# Shaping a minibinder against an actinomycete ATPase

The target is an Actinomycetes protein containing an AAA-type ATPase core domain, and the sequence used may cover only one domain. Its binding site consists of several largely hydrophobic β-strands with neighboring helices and loops.

Target sequence: MGQRLGIAGALLGDPGVLMFDEPVNGLDPEGIVWVRTLMRALAAEGRTVLVSSHLMSEMAITADRLIIIGRGRLIAEGTVEAVLHGGSGSFVRARSPQVEQLAQVLEASGAGVTRPDRSGPNGTVRVTGLTADEVGEIARTNGLSLHELSTQHQTLEHRYMELTGESVDYRATDADLVPNRRAN

Starting 66-residue minibinder: DPSNEKFPPVLEDPETGKPIGILAIRPPKDMKSAIKKFIKENDGVTKESVIEFLKEKYGLVLIPSN

Here is the predicted structure of the unmutated complex.
């Protein structure tokens, strides 16, 4: 309620650049939708709208571009899509009855290969550093069967953590290969 | 140390120490380079100092949290 009064007061000057400081912190889902709807409406009028947030995923669906600042520097800038897909955090899930040979040839091609968990179907691996098309072509060239092949998306929070140096290492972490560790 | 990823965080939640990001809808064309220059010219940049810089350069109006 008090935030809405602050918004109304700030808009009286018809500002061209607005910033919301942690606008969704402490709000219920209905309040979050209202704030996001308002930010879109303000931006659609031709204004620049900035949002500071540690809850990047909830805010990114309203943003055209990301500017990530942390650790004393500009970490990333670009469209939301480019930031999500420009890193090494996406992975390919592949399943093969020849999984050991598949892993070996993919690693020889420079890929990171890990087994995601023990509850998955036999012969499933996670591949980083290659696209699904590349994995498929390598498998074909080496006479290996693929029963599944798909690109898995990471979340924006995971991407943010990679860019800030707070990595989530889902390839063979030394501490514990817990099956339900976040895949991405 | 510019070669090390462990710079002091400029945008951190002071209670948790976690990084804070700034997301933009329709940013000014020069905002990336302006922020980059500001960070280069100032040690110990904080969320508050970035906000004050943006107020001075772009006339930013801040909507405070409750």
């Amino acid at each position: 309620m008090g935030q809405r009064l602050g918004i109304a007061g700030a808009l009286l000057g018809d500002p061209g650049v607005l910033m919301f400081d942690e606008p969704v912190n402490g709000l219920d889902p209905e309040g979050i939708v209202w704030v996001r709807t308002l930010m879109r409406a303000l931006a659609a009028e031709g204004r620049t709208v900035l949002v500071s947030s540690h809850l990047m995923s909830e805010m990114a669906i309203t943003a055209d571009r990301l500017i990530i600042i942390g650790r004393g520097r500009l970490i990333a800038e670009g469209t939301v899509e480019a930031v999500l897909h420009g890193g090494s955090g996406s992975f390919v899930r592949a399943r093969s009855p020849q999984v050991e040979q598949l892993a070996q040839v993919l690693e020889a091609s420079g890929a990171g290969v890990t087994r995601p968990d023990r509850s998955g179907p036999n012969g499933t691996v996670r591949v980083t550093g290659l696209t699904a098309d590349e994995v498929g072509e390598i498998a074909r060239t080496n006479g290996l069967s693929l029963h599944e092949l798909s690109t898995q998306h990471q979340t924006l929070e995971h991407r943010y953590m990679e860019l800030t140096g707070e990595s989530v290492d889902y390839r063979a972490t030394d501490a514990d290969l817990v099956p339900n560790r976040r895949a991405n | 140390d510019p070669s090390n990823e462990k710079f002091p965080p400029v945008l951190e939640d002071p209670e948790t120490g976690k990084p804070i990001g700034i997301l933009a809808i329709r940013p000014p064309k020069d905002m990336k380079s302006a922020i980059k220059k500001f960070i280069k010219e100032n040690d110990g940049v904080t969320k508050e100092s970035v906000i004050e810089f943006l107020k001075e350069k772009y006339g930013l109006v801040l909507i405070p949290s409750n």

All structures and binding effects described here came from a prediction model, not from experiments. Each mutant was compared with the parent, meaning the best design up to that point. Target residues are labeled as such, and all others belong to the binder.

## The second and third strands and their surroundings

The first mutant was A24G/R26Y. A24 made a backbone hydrogen bond with target R65, while R26 rested on target A43 and hydrogen-bonded to target T48. The mutant was predicted to roughly match the parent. In a shifted pose, G24 kept its bond, which needs no side chain, and Y26 touched target A43 and D64 but lost the bond to target T48.

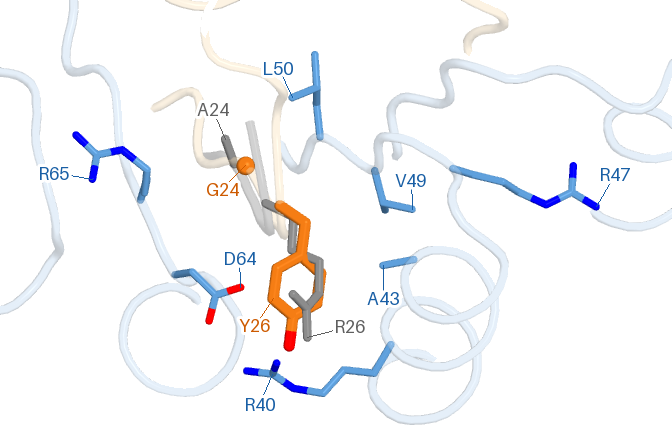
A24G/R26Y near target A43, D64 and R65, with old side chains gray, new ones orange and target residues blue. Here and below, any dashes link polar atoms that lie close in one sampled model; some don't hold up in repeat predictions, and the text doesn't count them.

L23V/I63D altered two residues that paired with target strands. L23 also lay against target M56, A60, A63 and L66, and I63 against target I7, A10 and F20. Our calculations indicated that these mutations disfavored complex formation, and no reliable pose emerged. Burying aspartate among nonpolar groups is costly, which may explain the result, although the shorter valine could have contributed.

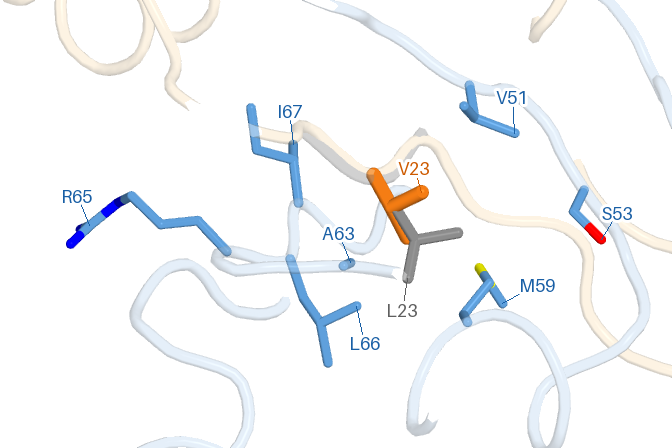
L23V beside target V51, M59, A63 and L66.

In Y58F/L62V, the original residues touched target V17 and M19, respectively. Relative to the parent, the mutations left the predicted association essentially unaltered. Both smaller side chains only grazed the target, while L60 gained contact with target L18, suggesting that this patch tolerated some trimming.

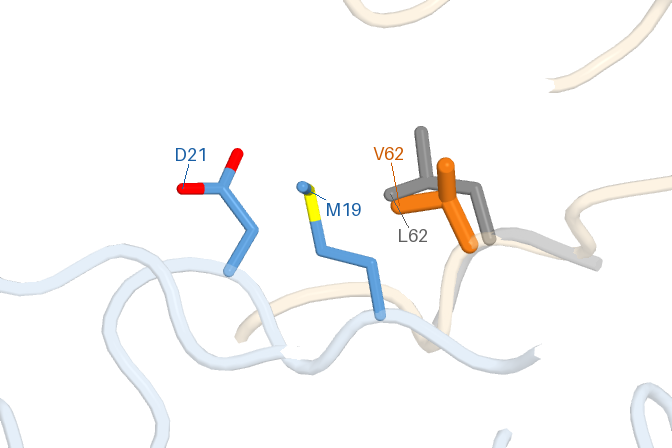
L62V beside target M19 and D21.

I22M/I39M replaced isoleucines that contacted target M19 and R73, respectively. With these methionines, modelled binding held about steady. M22 kept its contact and added a backbone bond with target I67, and M39 extended to target I69 and L74. The added contacts brought no evident benefit.

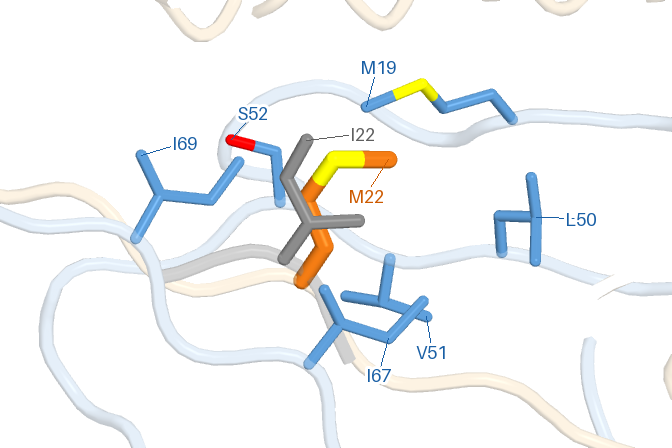
I22M among target M19, L50 and I67.

I22V/L23F shrank the residue on target M19 and enlarged the one beside target M56 and L66. For this binder, the pair was predicted to be roughly binding-neutral. V22 traded its packing for a backbone bond with target I67, while F23 retained its bond with target V51 and reached target S53, M59 and L156. The site apparently had room for a ring.

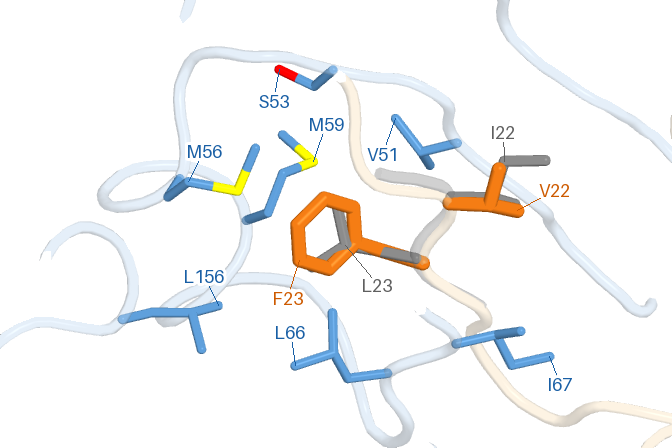
I22V/L23F near target V51, M56, M59, L66 and L156.

L23W/S65H changed the same leucine along with a serine resting on target D21. The mutant bound about as well as the parent in the model. W23 lay against target M56, M59 and L66, and H65 made a backbone bond with target D21 and touched target E22. Extra bulk at position 23 again seemed acceptable but unrewarded.

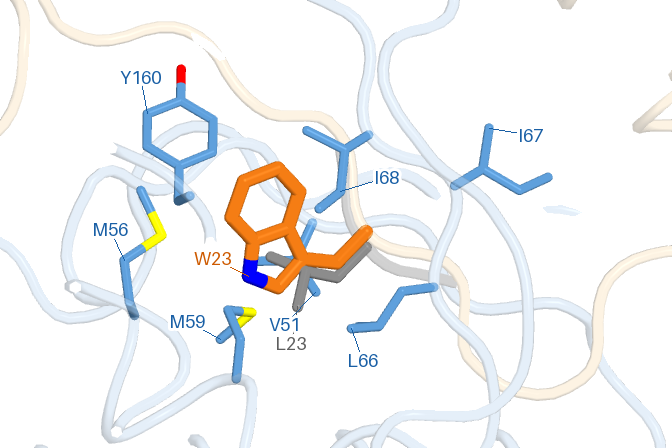
L23W among target M56, M59 and L66.

## The first two strands and the second helix

P19L/N66Q replaced a proline against target Y160 and the terminal asparagine against target Q3. Our calculations indicated that the pair was about neutral toward complex formation. The pose moved, and L19 added target I68, G70 and I75 to its contacts. However, Q66 had no stable partner and I35 left target I69, so gains and losses may have canceled.

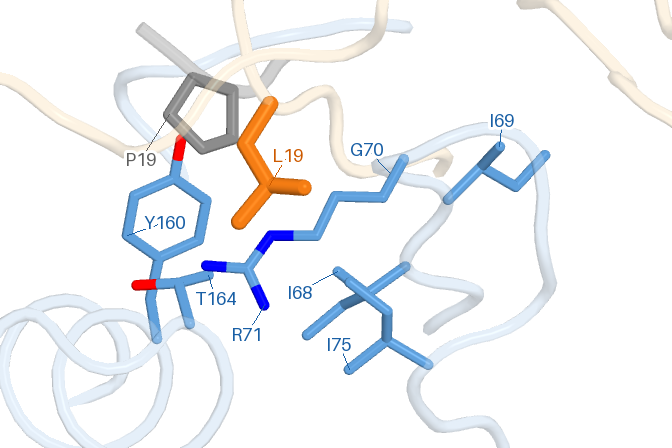
P19L near target I68, G70, I75 and Y160.

P9Y/L23I combined a change at P9, which had no lasting target contact, with another at the leucine beside target M56 and L66. Relative to the parent, the computed association scarcely changed. Y9 only brushed target R71, while I23 packed against target V51, M59, A63 and L66, apparently an adequate substitute for leucine.

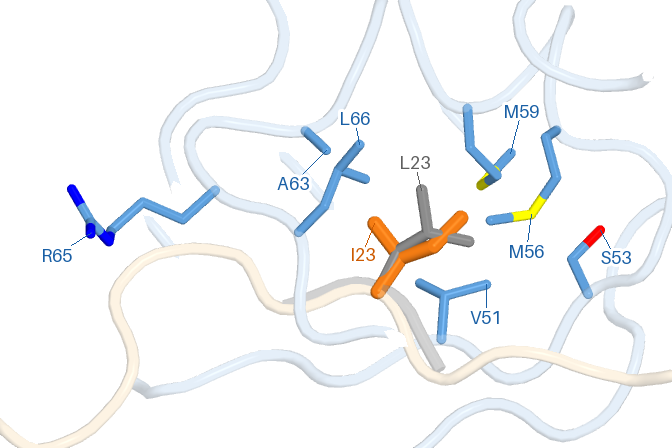
L23I among target V51, M59, A63 and L66.

L54W/I63R changed a leucine that grazed target L50 and the isoleucine seated on target I7, A10 and F20. With these mutations, predicted binding weakened, and the model found no dependable pose. Charges of both signs at position 63 had now accompanied a loss, suggesting a need for a nonpolar side chain, though neither was tested alone.

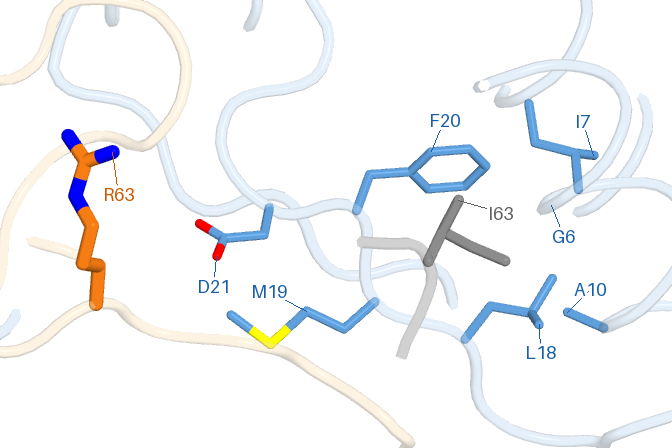
I63R, laid onto the parent's pose, near target I7, A10 and F20.

A24E/L54F replaced the alanine paired with target R65 and the leucine near target L50. For this binder, the mutations were computed to be about binding-neutral. Both new residues contacted target L50, and E24 also reached target R65 and I67. The pose shifted, giving P9 and L11 backbone bonds with target M56 and H54. Meanwhile, the first helix lost contacts, including the K32 salt bridge to target E77, perhaps offsetting the gains.

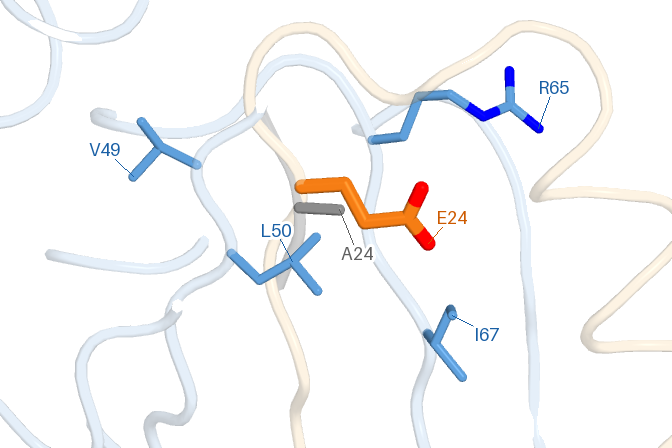
A24E near target L50, R65 and I67.

P9L/P19L replaced two prolines, the first without a regular partner and the second against target Y160. The mutant was predicted to outbind the parent and became the new parent. In a rearranged pose, L9 packed against target I67 and I69, and L19 against target M56, E157 and Y160. F7 reached target I67 and P8 reached target A63 and L66, while K32 and I35 lost packing contacts.

Proline lacks the backbone NH used in strand pairing, and leucine supplies both that group and a larger hydrophobic surface, which may have helped the first strand settle onto the target. Yet P19L and another substitution of P9 had each appeared in a neutral mutant, so neither mutation could be credited alone.

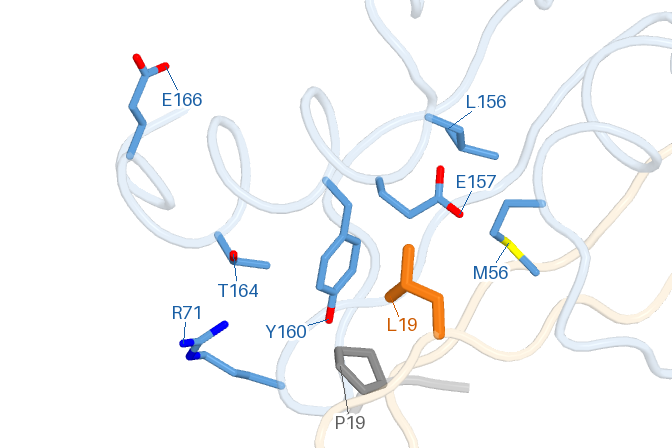
P19L beside target M56, E157 and Y160.

P8M/V10I changed residues that now paired through their backbones with target I67 and I69. P8 also touched target A63, R65 and L66, and V10 touched target M56 and I68. Our calculations indicated that the pair greatly favored complex formation, and it became the parent. M8 added a backbone bond with target R65 and packed against target M59, A60 and L66. I10 contacted target L66, I68 and L156, and K6 gained a backbone bond with target D64. Removing the proline probably extended the strand pairing while the larger side chains filled a hydrophobic surface, though their shares could not be separated.

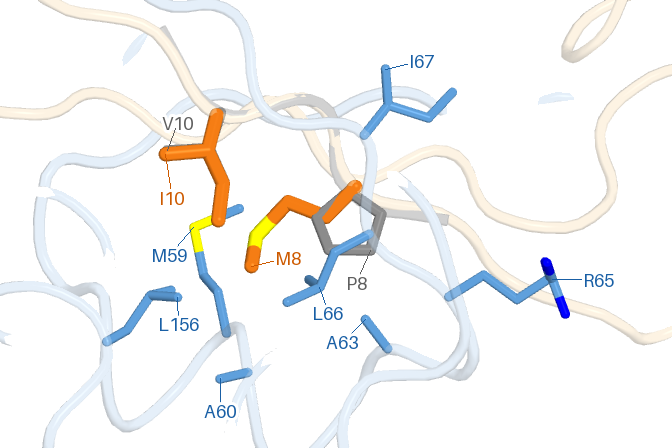
P8M/V10I against target M59, A60, R65, L66, I67 and L156.

G21Q/I22V replaced a glycine hydrogen-bonded to target S53 and an isoleucine now on target M19 and L50. Relative to the parent, the mutations weakened the predicted association. Q21 kept the bond and pressed against target M56 and M59, V22 exchanged target M19 for target S52, and I10 lost target L66. Since I22V had appeared in a neutral mutant of the starting design, crowding by the polar glutamine was a plausible but unproven cause.

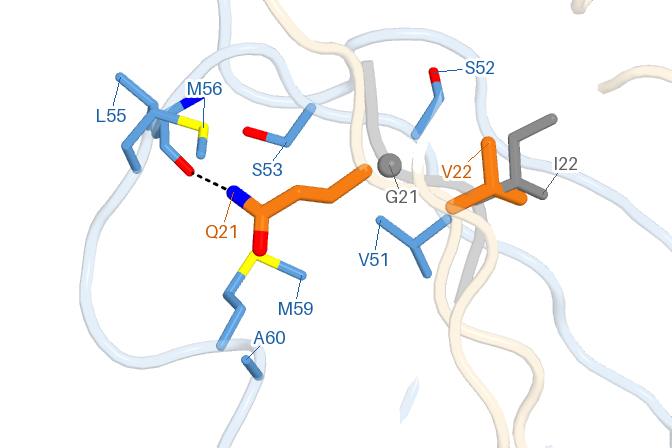
G21Q/I22V near target S52, S53, M56 and M59.

## The first strand and the interface edges

In E12L/S65G, the glutamate only skimmed target I69 and Y160, whereas the serine packed against and bonded with target D21. With these mutations, modelled binding stayed about level. L12 remained peripheral, G65 kept the backbone bond, and D43 gained a salt bridge with target R73. Neither original side chain appeared essential.

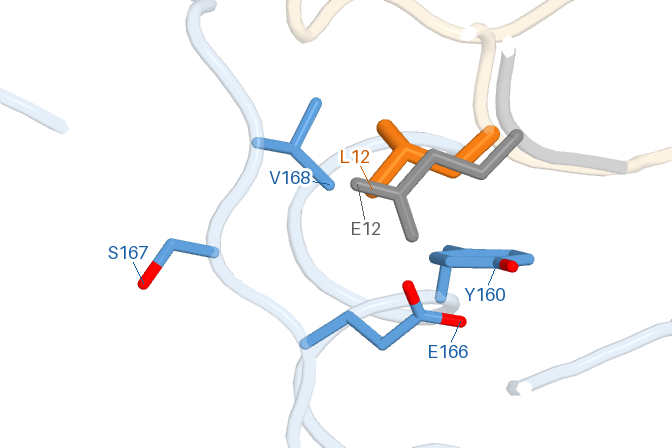
E12L near target Y160 and E166.

I10M/R26P replaced the isoleucine on target L66, I68 and L156 and the arginine hydrogen-bonded to target A43 and T48. For this binder, the pair was predicted to hinder binding. M10 left target L66 for target M56 and Y160, P26 kept only the bond to target T48, and I25 lost its packing on target V49. Methionine may have fitted less snugly than the β-branched residues, or proline may have distorted the loop, where tyrosine had earlier been tolerated.

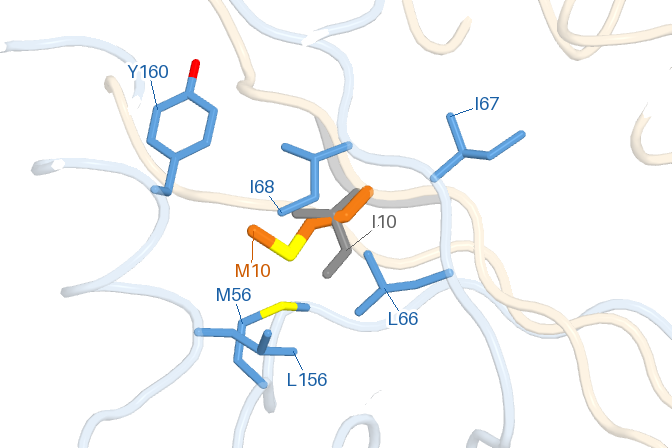
I10M among target M56, L66, I68, L156 and Y160.

E5K/F7W changed a glutamate against target D64 and R65 and a phenylalanine against target R65 and I67. The mutant was expected to bind about as well as the parent. K5 barely reached target D64, while W7 preserved the ring's contacts. The charge at position 5 seemed to matter little.

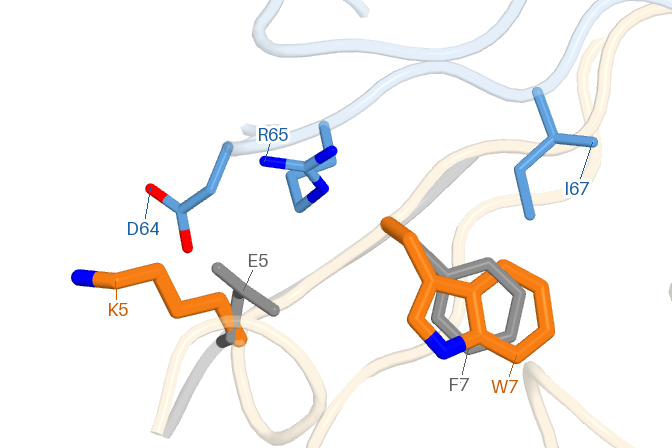
E5K/F7W beside target D64, R65 and I67.

F7Y/A24V altered the same phenylalanine and an alanine now resting on target L50. Our calculations indicated a roughly neutral effect on complex formation. Both replacements kept their predecessors' partners, suggesting that the aromatic rings were interchangeable at position 7 and that position 24 had room to spare.

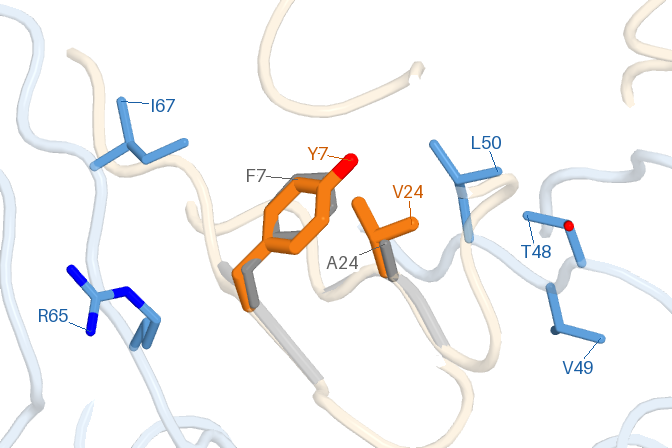
F7Y/A24V near target L50, R65 and I67.

F7A/L19Y removed the ring on target R65 and I67 and replaced the leucine on target M56, E157 and Y160. Relative to the parent, the mutations sharply weakened the predicted association. A7 barely reached target R65, Y19 lost target E157, and I10, L11 and K36 each shed packing. The tolerance of other aromatics at position 7 suggested that losing the ring mattered, but a poor tyrosine fit could also have been responsible.

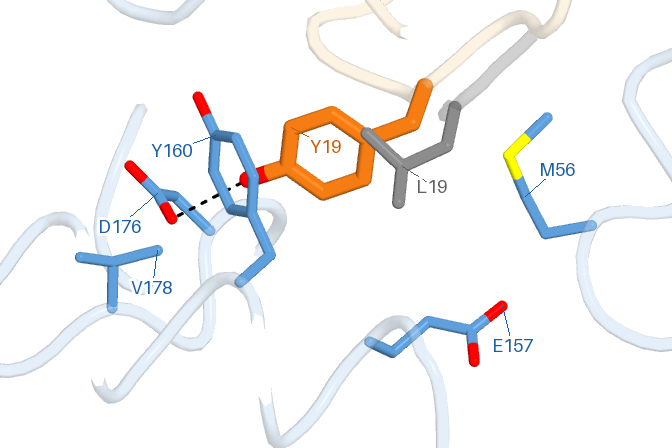
L19Y beside target M56, E157 and Y160.

## The interface as a whole

The best design carried P8M/P9L/V10I/P19L. It was predicted to bind far better than the starting design, with a confidently modelled interface.

Final sequence: DPSNEKFMLILEDPETGKLIGILAIRPPKDMKSAIKKFIKENDGVTKESVIEFLKEKYGLVLIPSN

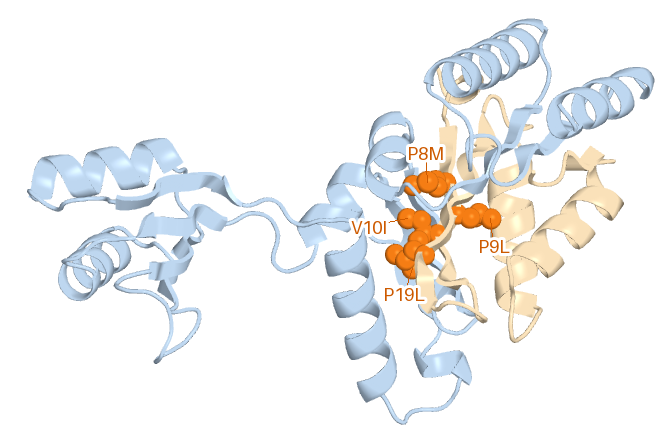
The whole final complex, with the target pale blue, the binder pale orange and the side chains that differ from the start as orange spheres.

The predictions favored a binder that paired its strands with the target's and covered the adjoining hydrophobic surfaces. The first strand bonded along target D64 to I69 and did best with an aromatic residue at position 7, followed by methionine, leucine and isoleucine in place of the original P8, P9 and V10. The second strand paired with target V49, V51 and S53. The preferred design had leucine at 19, glycine at 21 and a sizable hydrophobic side chain at 23, where several shapes served. The third strand paired with target V17, M19 and D21, with nonpolar I63 against target I7, A10 and F20.

Because mutations came in pairs, the warnings remain tentative. The predictions argued against charge at 63, glutamine at 21, and the combinations I10M/R26P and F7A/L19Y, and they gave no reward for simply adding bulk at 23 or contacts at the periphery.